Client: The target is a HigA-family addiction module antidote protein from Rhizobium rosettiformans, or possibly one domain of it: MSDFPPVHPGEVLIGDFLKPLGLSQKVLAKALCISQTHISDVVNGRRAISAETALRLSRYFGTTAEFWIGMQATYELELARDHYQHIIDAEVKPCIA

My starting antibody Fv, with heavy (HC) and light (LC) chains, is: VH: EVQLVESGGGLVQPGGSLRLSCAASEFTLEKDVMSWVRQAPGKGLEWVSVIKLRDFTRYADSVKGRFTISRDNSKNTLYLQMNSLRAEDTGVYYCARLEKLALDYWGQGTLVTVSS VL: DIQMTQSPSSLSASVGDRVTITCQASQDVDNVLNWYQQKPGKAPKLLIFDATSLQTGVPSRFSASGSGTDFTFTISSLQPEDIATYYCHQGFSIIGTFGQGTRLEIK

Modelled complex:
């Protein structure tokens, strides 16, 4: 179990892309052709990065879409580990080969 | 004082290769968005390449597949590897930092001449 | 690609004149429009970013306005040291594209 909360990909978006570039959420939303509310929700951790949003981000920033989707999946998995791992360890036995 | 110093320019035959370097002093390249911009003799400015945080890169269509931007954070140095050079690649090559979506610091440039 | 068109391509003015250069983007670039000065034999220097914001150390005689697609750059009282080529640049596509430049000469 991690001693720290899992990192939402919105934190990476603001910390590694928006802030270093001086890029506002308004300009990003316009560039991605999606609503400013959508971007705000992602940045603040209220909305997952969907496949469509990952494709838009990858086209604009020159990343892969897998970069964004992978961070989203990692975030969701770490949340699930924090909440369910103890229960799963008790309920599910490893398969013996 | 912040300085960017380009080197590695010179005369090269078509089809040849050059590696340009850009050394930074008094700031750390690792966290900055860095770019190469070129200017053909008597012509305007043309974006060539950019390297972003986490080393994501983009290239102008005219150089894609032939040029590679990279950096060595231990040497605080930006590079442009130029392969399969053509006459139209002739010009002064500047490195520049992108901040607030503007190129706020520029080096003095290094001349690349591609000629038979 | 976002095309940037500057007007005029060149101009000649006297010391003390008000000089105006325009720049038009082929699509909406919001406020992400920058202006650079390039003196002969030198690297470009950033003067204005974010359409209207003066870079640190740039004299107050330089100013700019506009948003969206139409932008204006002004030198309120031309000085001899202002002889240069001036470029607009849209940063909306991050690196973006440059205008073709405006060559400014002193009469």
């Amino acid at each position: 179990m991690s001693d720290f909360p899992p990192v939402h990909p919105g934190e990476v978006l603001i910390g590694d892309f928006l802030k270093p570039l001086g890029l506002s959420q308004k300009v990003l939303a316009k560039a991605l052709c999606i609503s400013q509310t959508h971007i705000s929700d992602v940045v603040n951790g209220r909305r997952a990065i969907s496949a469509e949003t990952a494709l838009r981000l990858s086209r604009y920033f020159g990343t892969t879409a897998e970069f964004w989707i992978g961070m989203q999946a990692t975030y969701e998995l770490e949340l699930a580990r924090d909440h369910y791992q103890h229960i799963i360890d008790a309920e599910v036995k490893p398969c013996i080969a | 004082e912040v300085q960017l110093v380009e080197s590695g320019g010179g005369l090269v035959q078509p089809g040849g290769s050059l590696r340009l370097s850009c050394a930074a002093s008094e700031f750390t390249l690792e966290k900055d968005v860095m770019s190469w911009v070129r200017q053909a003799p008597g012509k305007g400015l043309e974006w060539v390449s950019v390297i972003k945080l986490r080393d994501f890169t983009r290239y102008a269509d005219s150089v894609k597949g032939r040029f590679t931007i990279s950096r060595d954070n231990s040497k605080n140095t930006l590079y442009l590897q130029m392969n399969s050079l053509r006459a139209e690649d002739t010009g002064v090559y500047y490195c520049a930092r992108l901040e607030k979506l503007a190129l706020d610091y520029w080096g003095q440039g290094t001349l690349v001449t591609v000629s038979s | 690609d976002i095309q940037m068109t500057q007007s005029p391509s060149s101009l000649s003015a006297s010391v003390g004149d008000r000089v105006t250069i325009t720049c038009q983007a082929s699509q909406d670039v919001d406020n992400v429009l920058n202006w650079y000065q390039q003196k002969p034999g030198k690297a470009p220097k950033l003067l204005i970013f974010d359409a209207t914001s003066l870079q640190t150390g740039v004299p107050s005689r330089f100013s700019a306005s506009g948003s969206g697609t139409d932008f204006t750059f002004t030198i309120s009282s031309l000085q001899p040291e202002d002889i240069a080529t001036y470029y607009c640049h849209q940063g909306f596509s991050i690196i973006g594209t440059f205008g073709q430049g405006t060559r400014l000469e002193i009469k």

Where is the site?

Consultant: It is mostly helical, including Val12, Asp16, Phe17, Pro20, Leu21, Lys26, Val27, Lys30, Tyr60, Phe61 and Phe67, with loops at Gly22–Leu23 and Gly62–Thr64. Numbering is sequential along each chain, and residues without HC or LC are the target's. All structures and effects here are computed, not measured.

Client: HC Leu101 touches Leu21 and Leu23; LC Asp30 touches Val27 and forms salt bridges with Lys26 and Lys30. Are phenylalanine and isoleucine, respectively, tolerated in their place?

Consultant: No, predicted affinity falls sharply. No reliable complex emerges; crowding or the lost charge could be responsible.

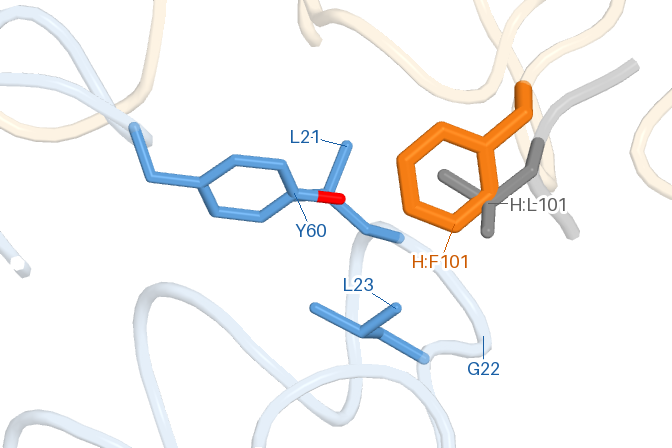
Phenylalanine (orange) in place of HC Leu101 (gray), with target Leu21, Leu23 and Tyr60 (blue). Only one of the repeated predictions is pictured each time, with dashes for its possible hydrogen bonds; the discussion ignores those that don't recur across predictions.

Client: HC Lys52 hydrogen-bonds to Phe61's backbone; HC Arg54 pairs with Asp16 and touches Phe67. How would leucine in place of Lys52 and tyrosine in place of Arg54 change the interaction?

Consultant: They are predicted to strengthen it, and this becomes the parent sequence. Leucine makes little contact, but tyrosine lies against Val12, Phe17 and Phe67 while hydrogen-bonding to Asp16, which plausibly suits a greasy patch with an acidic edge.

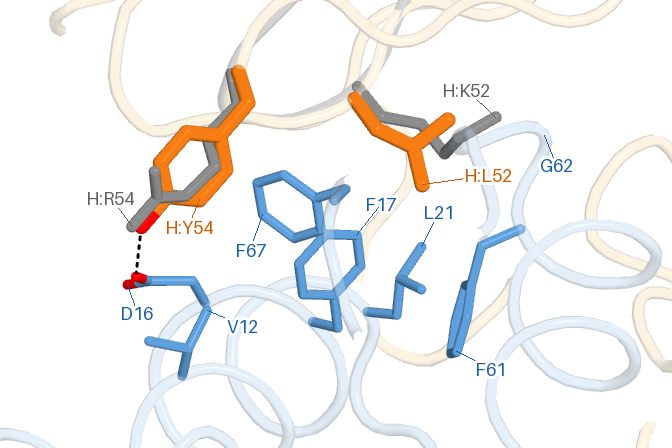
HC Leu52 and HC Tyr54, with target Val12, Asp16, Phe17, Phe61 and Phe67.

Client: With threonine in place of LC Ser53 and arginine in place of LC Ile95, neither in steady contact, is binding more or less avid?

Consultant: About equally avid in the model, so the parent stays. Both remain off the interface, probably explaining the indifference.

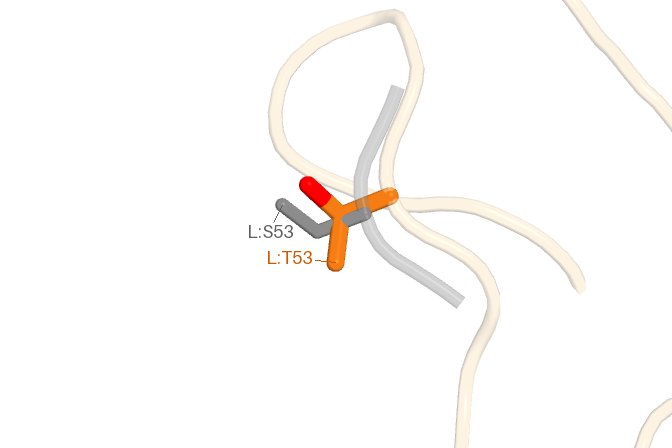
Threonine in place of LC Ser53, with no target residue nearby.

Client: HC Phe56 covers Phe17, Gly62, Thr63 and Phe67. Is leucine tolerated in its place, with glutamate in place of the lysine-pairing LC Asp30?

Consultant: No, predicted affinity drops. Leucine misses Gly62 and Phe67, and glutamate forms neither salt bridge; either loss could matter.

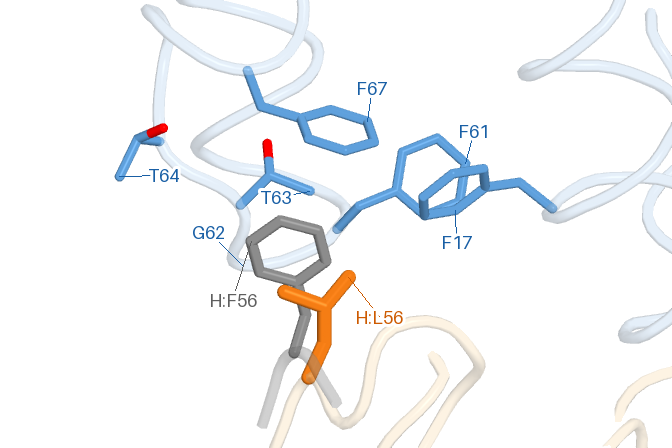
Leucine in place of HC Phe56, with target Phe17, Thr63 and Phe67.

Client: What would phenylalanine in place of HC Tyr54, Asp16's partner, do alongside proline in place of LC Val32, which touches Val27?

Consultant: Weaken the modelled interaction. Both keep their nonpolar contacts, but the Asp16 hydrogen bond disappears. The hydroxyl may matter, though proline could also strain its loop.

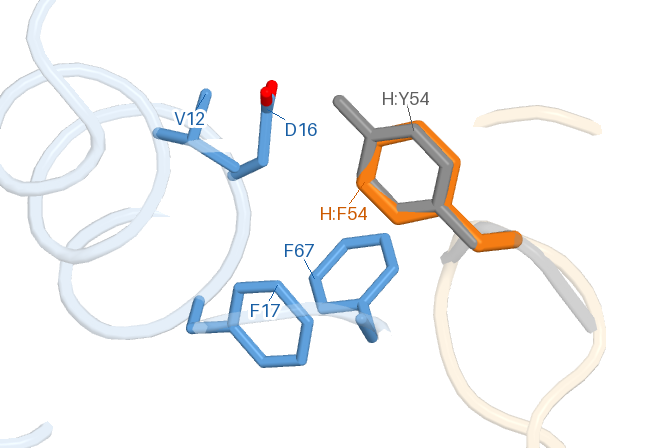
Phenylalanine in place of HC Tyr54, with target Val12, Asp16, Phe17 and Phe67.

Client: HC Leu52 grazes Phe17, Leu21 and Phe61. Is binding more or less avid with phenylalanine there and glutamine in place of the lysine-pairing LC Asp30?

Consultant: Far less avid, by prediction. The ring meets Phe61, but HC Phe56 loses Phe17, suggesting crowding, and neutral glutamine cannot form salt bridges.

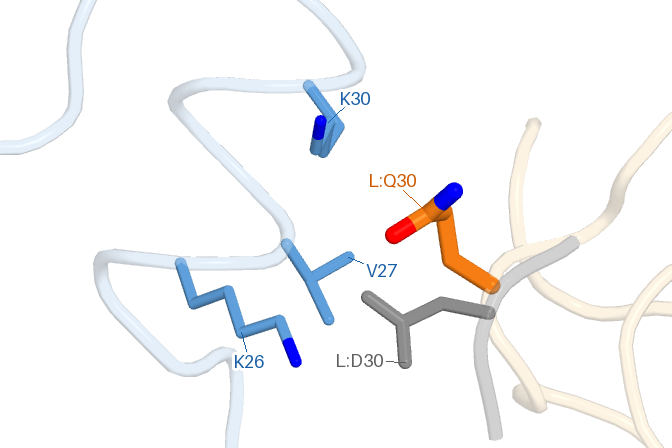
Glutamine in place of LC Asp30, with target Lys26, Val27 and Lys30.

Client: LC Asp28 pairs with Lys30, like LC Asp30, and LC Asn31 skims Val27. Are alanine, tyrosine and methionine tolerated in their respective places, with tyrosine in place of HC Phe56, beside Phe17?

Consultant: No, expected affinity plunges, and the model finds no dependable arrangement. Removing both acids facing the lysines is one plausible cause.

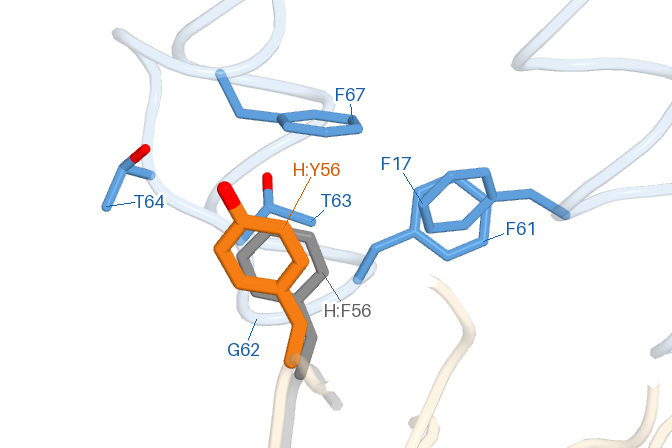
Tyrosine in place of HC Phe56, with target Phe17, Thr63 and Phe67.

Client: HC Leu98 and HC Glu99 only brush Pro20 and Leu21. How would valine and alanine, respectively, change the interaction?

Consultant: They should strengthen it, the model says, giving a new parent sequence. Their own contacts stay faint, while HC Val33 gains Pro20. Smaller side chains may let the loops settle closer.

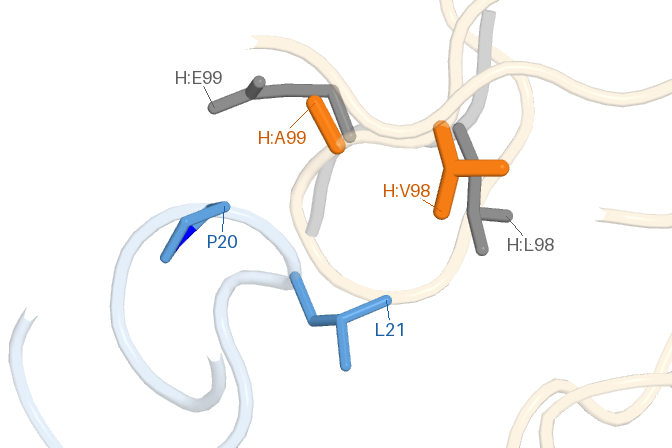
HC Val98 and HC Ala99, with target Pro20 and Leu21.

Client: HC Leu53 rests against Asp16 and Pro20; LC Ser93 grazes Tyr60. More or less avid with arginine and proline, respectively?

Consultant: Much less, as computed. Arginine gains a salt bridge with Asp16 and proline contacts Tyr60, but arginine misses Pro20, and the LC aspartates lose packing around Val27 and Lys30. The new bonds apparently cannot compensate.

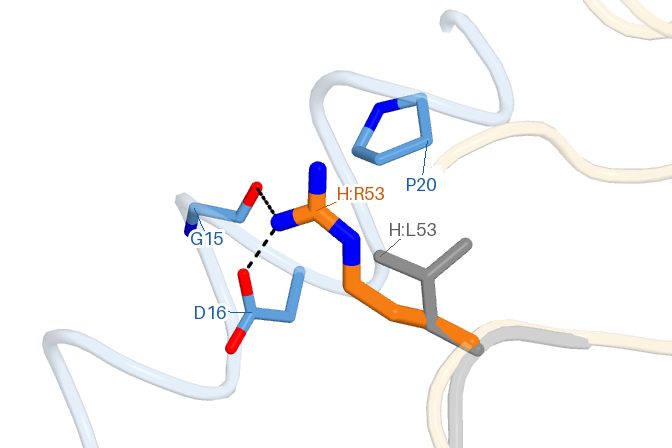
Arginine in place of HC Leu53, with target Gly15, Asp16 and Pro20.

Client: Is glutamine tolerated in place of that same HC Leu53, with isoleucine in place of LC Asp28, Lys30's partner?

Consultant: No, predicted affinity declines. Glutamine misses Pro20 and isoleucine makes no lasting contact, so lost packing and lost charge are both suspects.

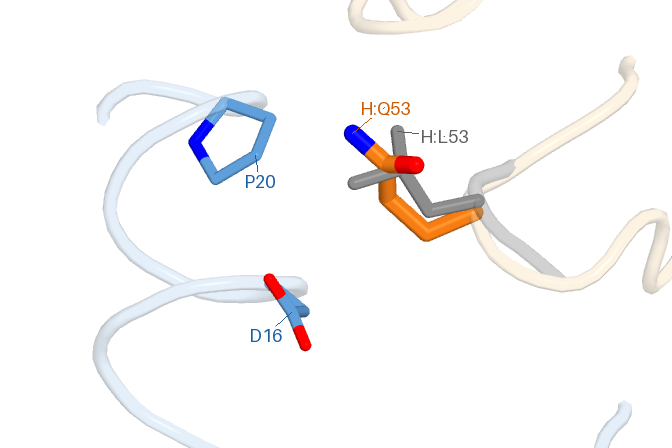
Glutamine in place of HC Leu53, with target Asp16 and Pro20.

Client: What about glutamate in place of HC Phe56, over Phe17 and Phe67, and threonine in place of the lysine-pairing LC Asp30?

Consultant: They greatly weaken the predicted interaction. Glutamate loses Gly62 and Phe67 and sets a charge against Phe17, probably unfavorably; threonine forfeits the salt bridges.

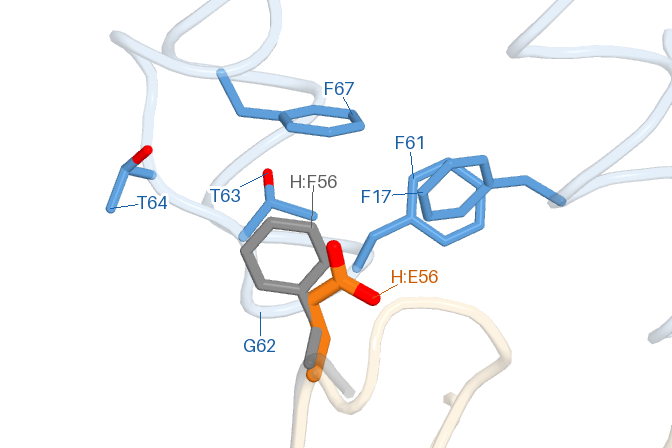
Glutamate in place of HC Phe56, with target Phe17, Thr63 and Phe67.

Client: More or less avid with isoleucine in place of HC Leu53 and phenylalanine in place of HC Tyr54, both contacting Asp16?

Consultant: Less, the model predicts. Isoleucine misses Pro20, and phenylalanine loses Val12 and the hydrogen bond. Shape and the hydroxyl may both count.

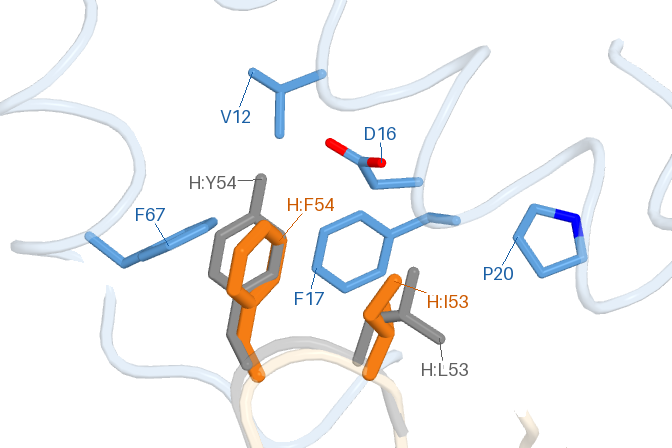
HC Ile53 and HC Phe54, with target Val12, Asp16, Phe17 and Pro20.

Client: HC Arg58 hydrogen-bonds to Tyr60's backbone and touches Phe61 and Gly62. Is phenylalanine tolerated there, with aspartate in place of HC Tyr54 (by Asp16), glutamate in place of LC Asp30 (by the lysines) and threonine in place of LC Ser93 (by Tyr60)?

Consultant: No, predicted affinity falls steeply. Glutamate keeps both salt bridges this time, but phenylalanine drops the backbone bond, and aspartate gives up the ring's packing and probably repels Asp16.

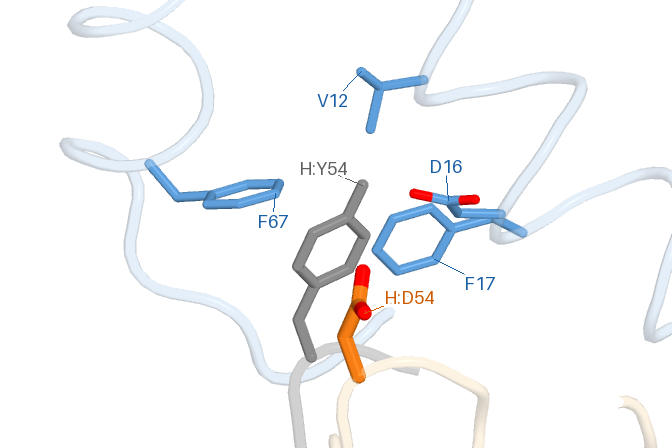
Aspartate in place of HC Tyr54, with target Asp16, Phe17 and Phe67.

Client: How would tryptophan in place of HC Arg58, bonded to Tyr60, act with isoleucine in place of HC Val33, against Pro20 and Leu21?

Consultant: They weaken the computed interaction. Isoleucine keeps its contacts, tryptophan bonds to Phe61's backbone instead of Tyr60's, and HC Leu53 loses Pro20. Added bulk may shift the fit.

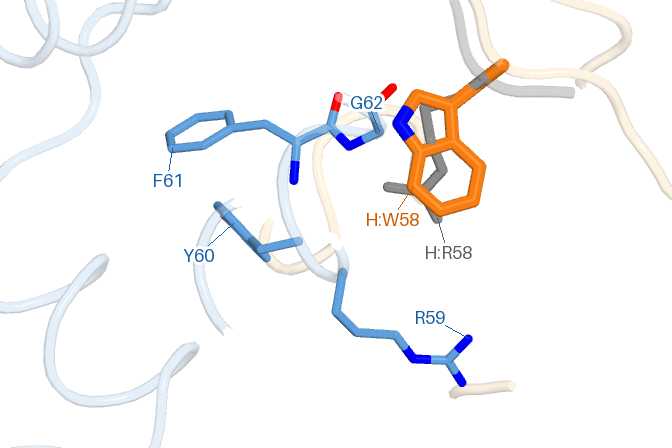
Tryptophan in place of HC Arg58, with target Tyr60, Phe61 and Gly62.

Client: Take glutamine in place of that HC Arg58, asparagine in place of the noncontacting HC Asp32, and aspartates in place of HC Lys31 and LC Ser93, which brush Pro20 and Tyr60 respectively. More or less avid?

Consultant: More avid by prediction, making this the parent sequence. Glutamine's amide bonds to the backbones of both Tyr60 and Phe61, while the others stay peripheral. That may explain the gain, though this step isolates no substitution.

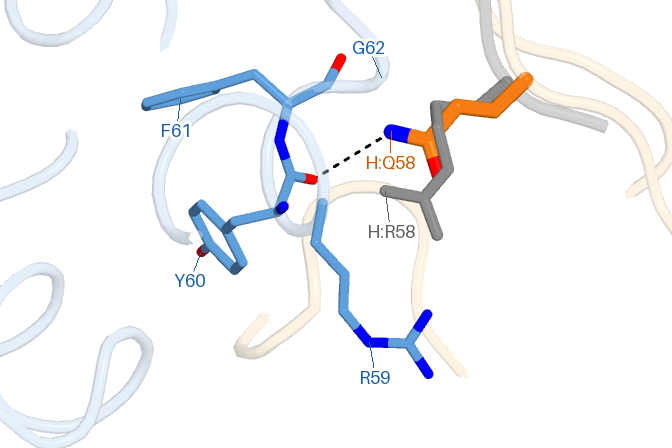
Glutamine in place of HC Arg58, with target Tyr60, Phe61 and Gly62.

Client: Is phenylalanine tolerated in place of HC Leu101, against Leu21 and Leu23, with arginine in place of the lysine-pairing LC Asp30?

Consultant: No, predicted affinity collapses, with no trustworthy complex. Arginine would likely repel the lysines, and the ring may not fit.

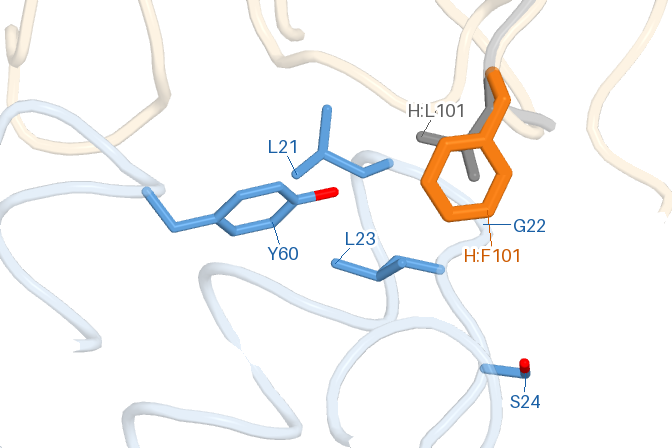
Phenylalanine in place of HC Leu101, overlaid on the earlier design's pose, with target Leu21, Leu23 and Tyr60.

Client: Which design is best overall?

Consultant: The current parent, predicted to bind far better than the start: VH: EVQLVESGGGLVQPGGSLRLSCAASEFTLEDNVMSWVRQAPGKGLEWVSVILLYDFTQYADSVKGRFTISRDNSKNTLYLQMNSLRAEDTGVYYCARVAKLALDYWGQGTLVTVSS VL: DIQMTQSPSSLSASVGDRVTITCQASQDVDNVLNWYQQKPGKAPKLLIFDATSLQTGVPSRFSASGSGTDFTFTISSLQPEDIATYYCHQGFDIIGTFGQGTRLEIK

It carries HC Asp31, Asn32, Leu52, Tyr54, Gln58, Val98 and Ala99, plus LC Asp93.

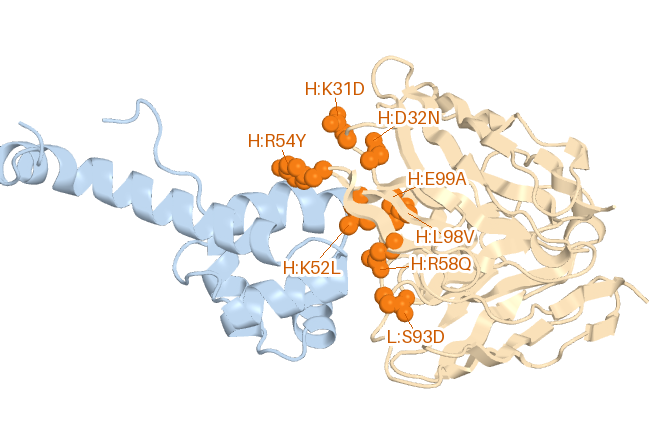
The final complex, target pale blue and binder pale orange, with changed side chains as orange spheres.

Client: So what does this target want?

Consultant: The predictions favor aromatics over Phe17 and Phe67: HC Phe56, and HC Tyr54 with its hydroxyl on Asp16. They favor leucines at HC 52, 53 and 101, a backbone-bonding glutamine at HC 58, small residues at HC 98 and 99, and aspartates at LC 28 and 30 facing the lysines. LC Phe92 and LC Ile94, never varied, add nonpolar contacts with Val27 and Phe61, respectively.

They disfavor acids on the aromatic patch, extra bulk at HC 52, 58 or 101, and replacing LC Asp30. Because substitutions always came in groups, each preference remains an inference.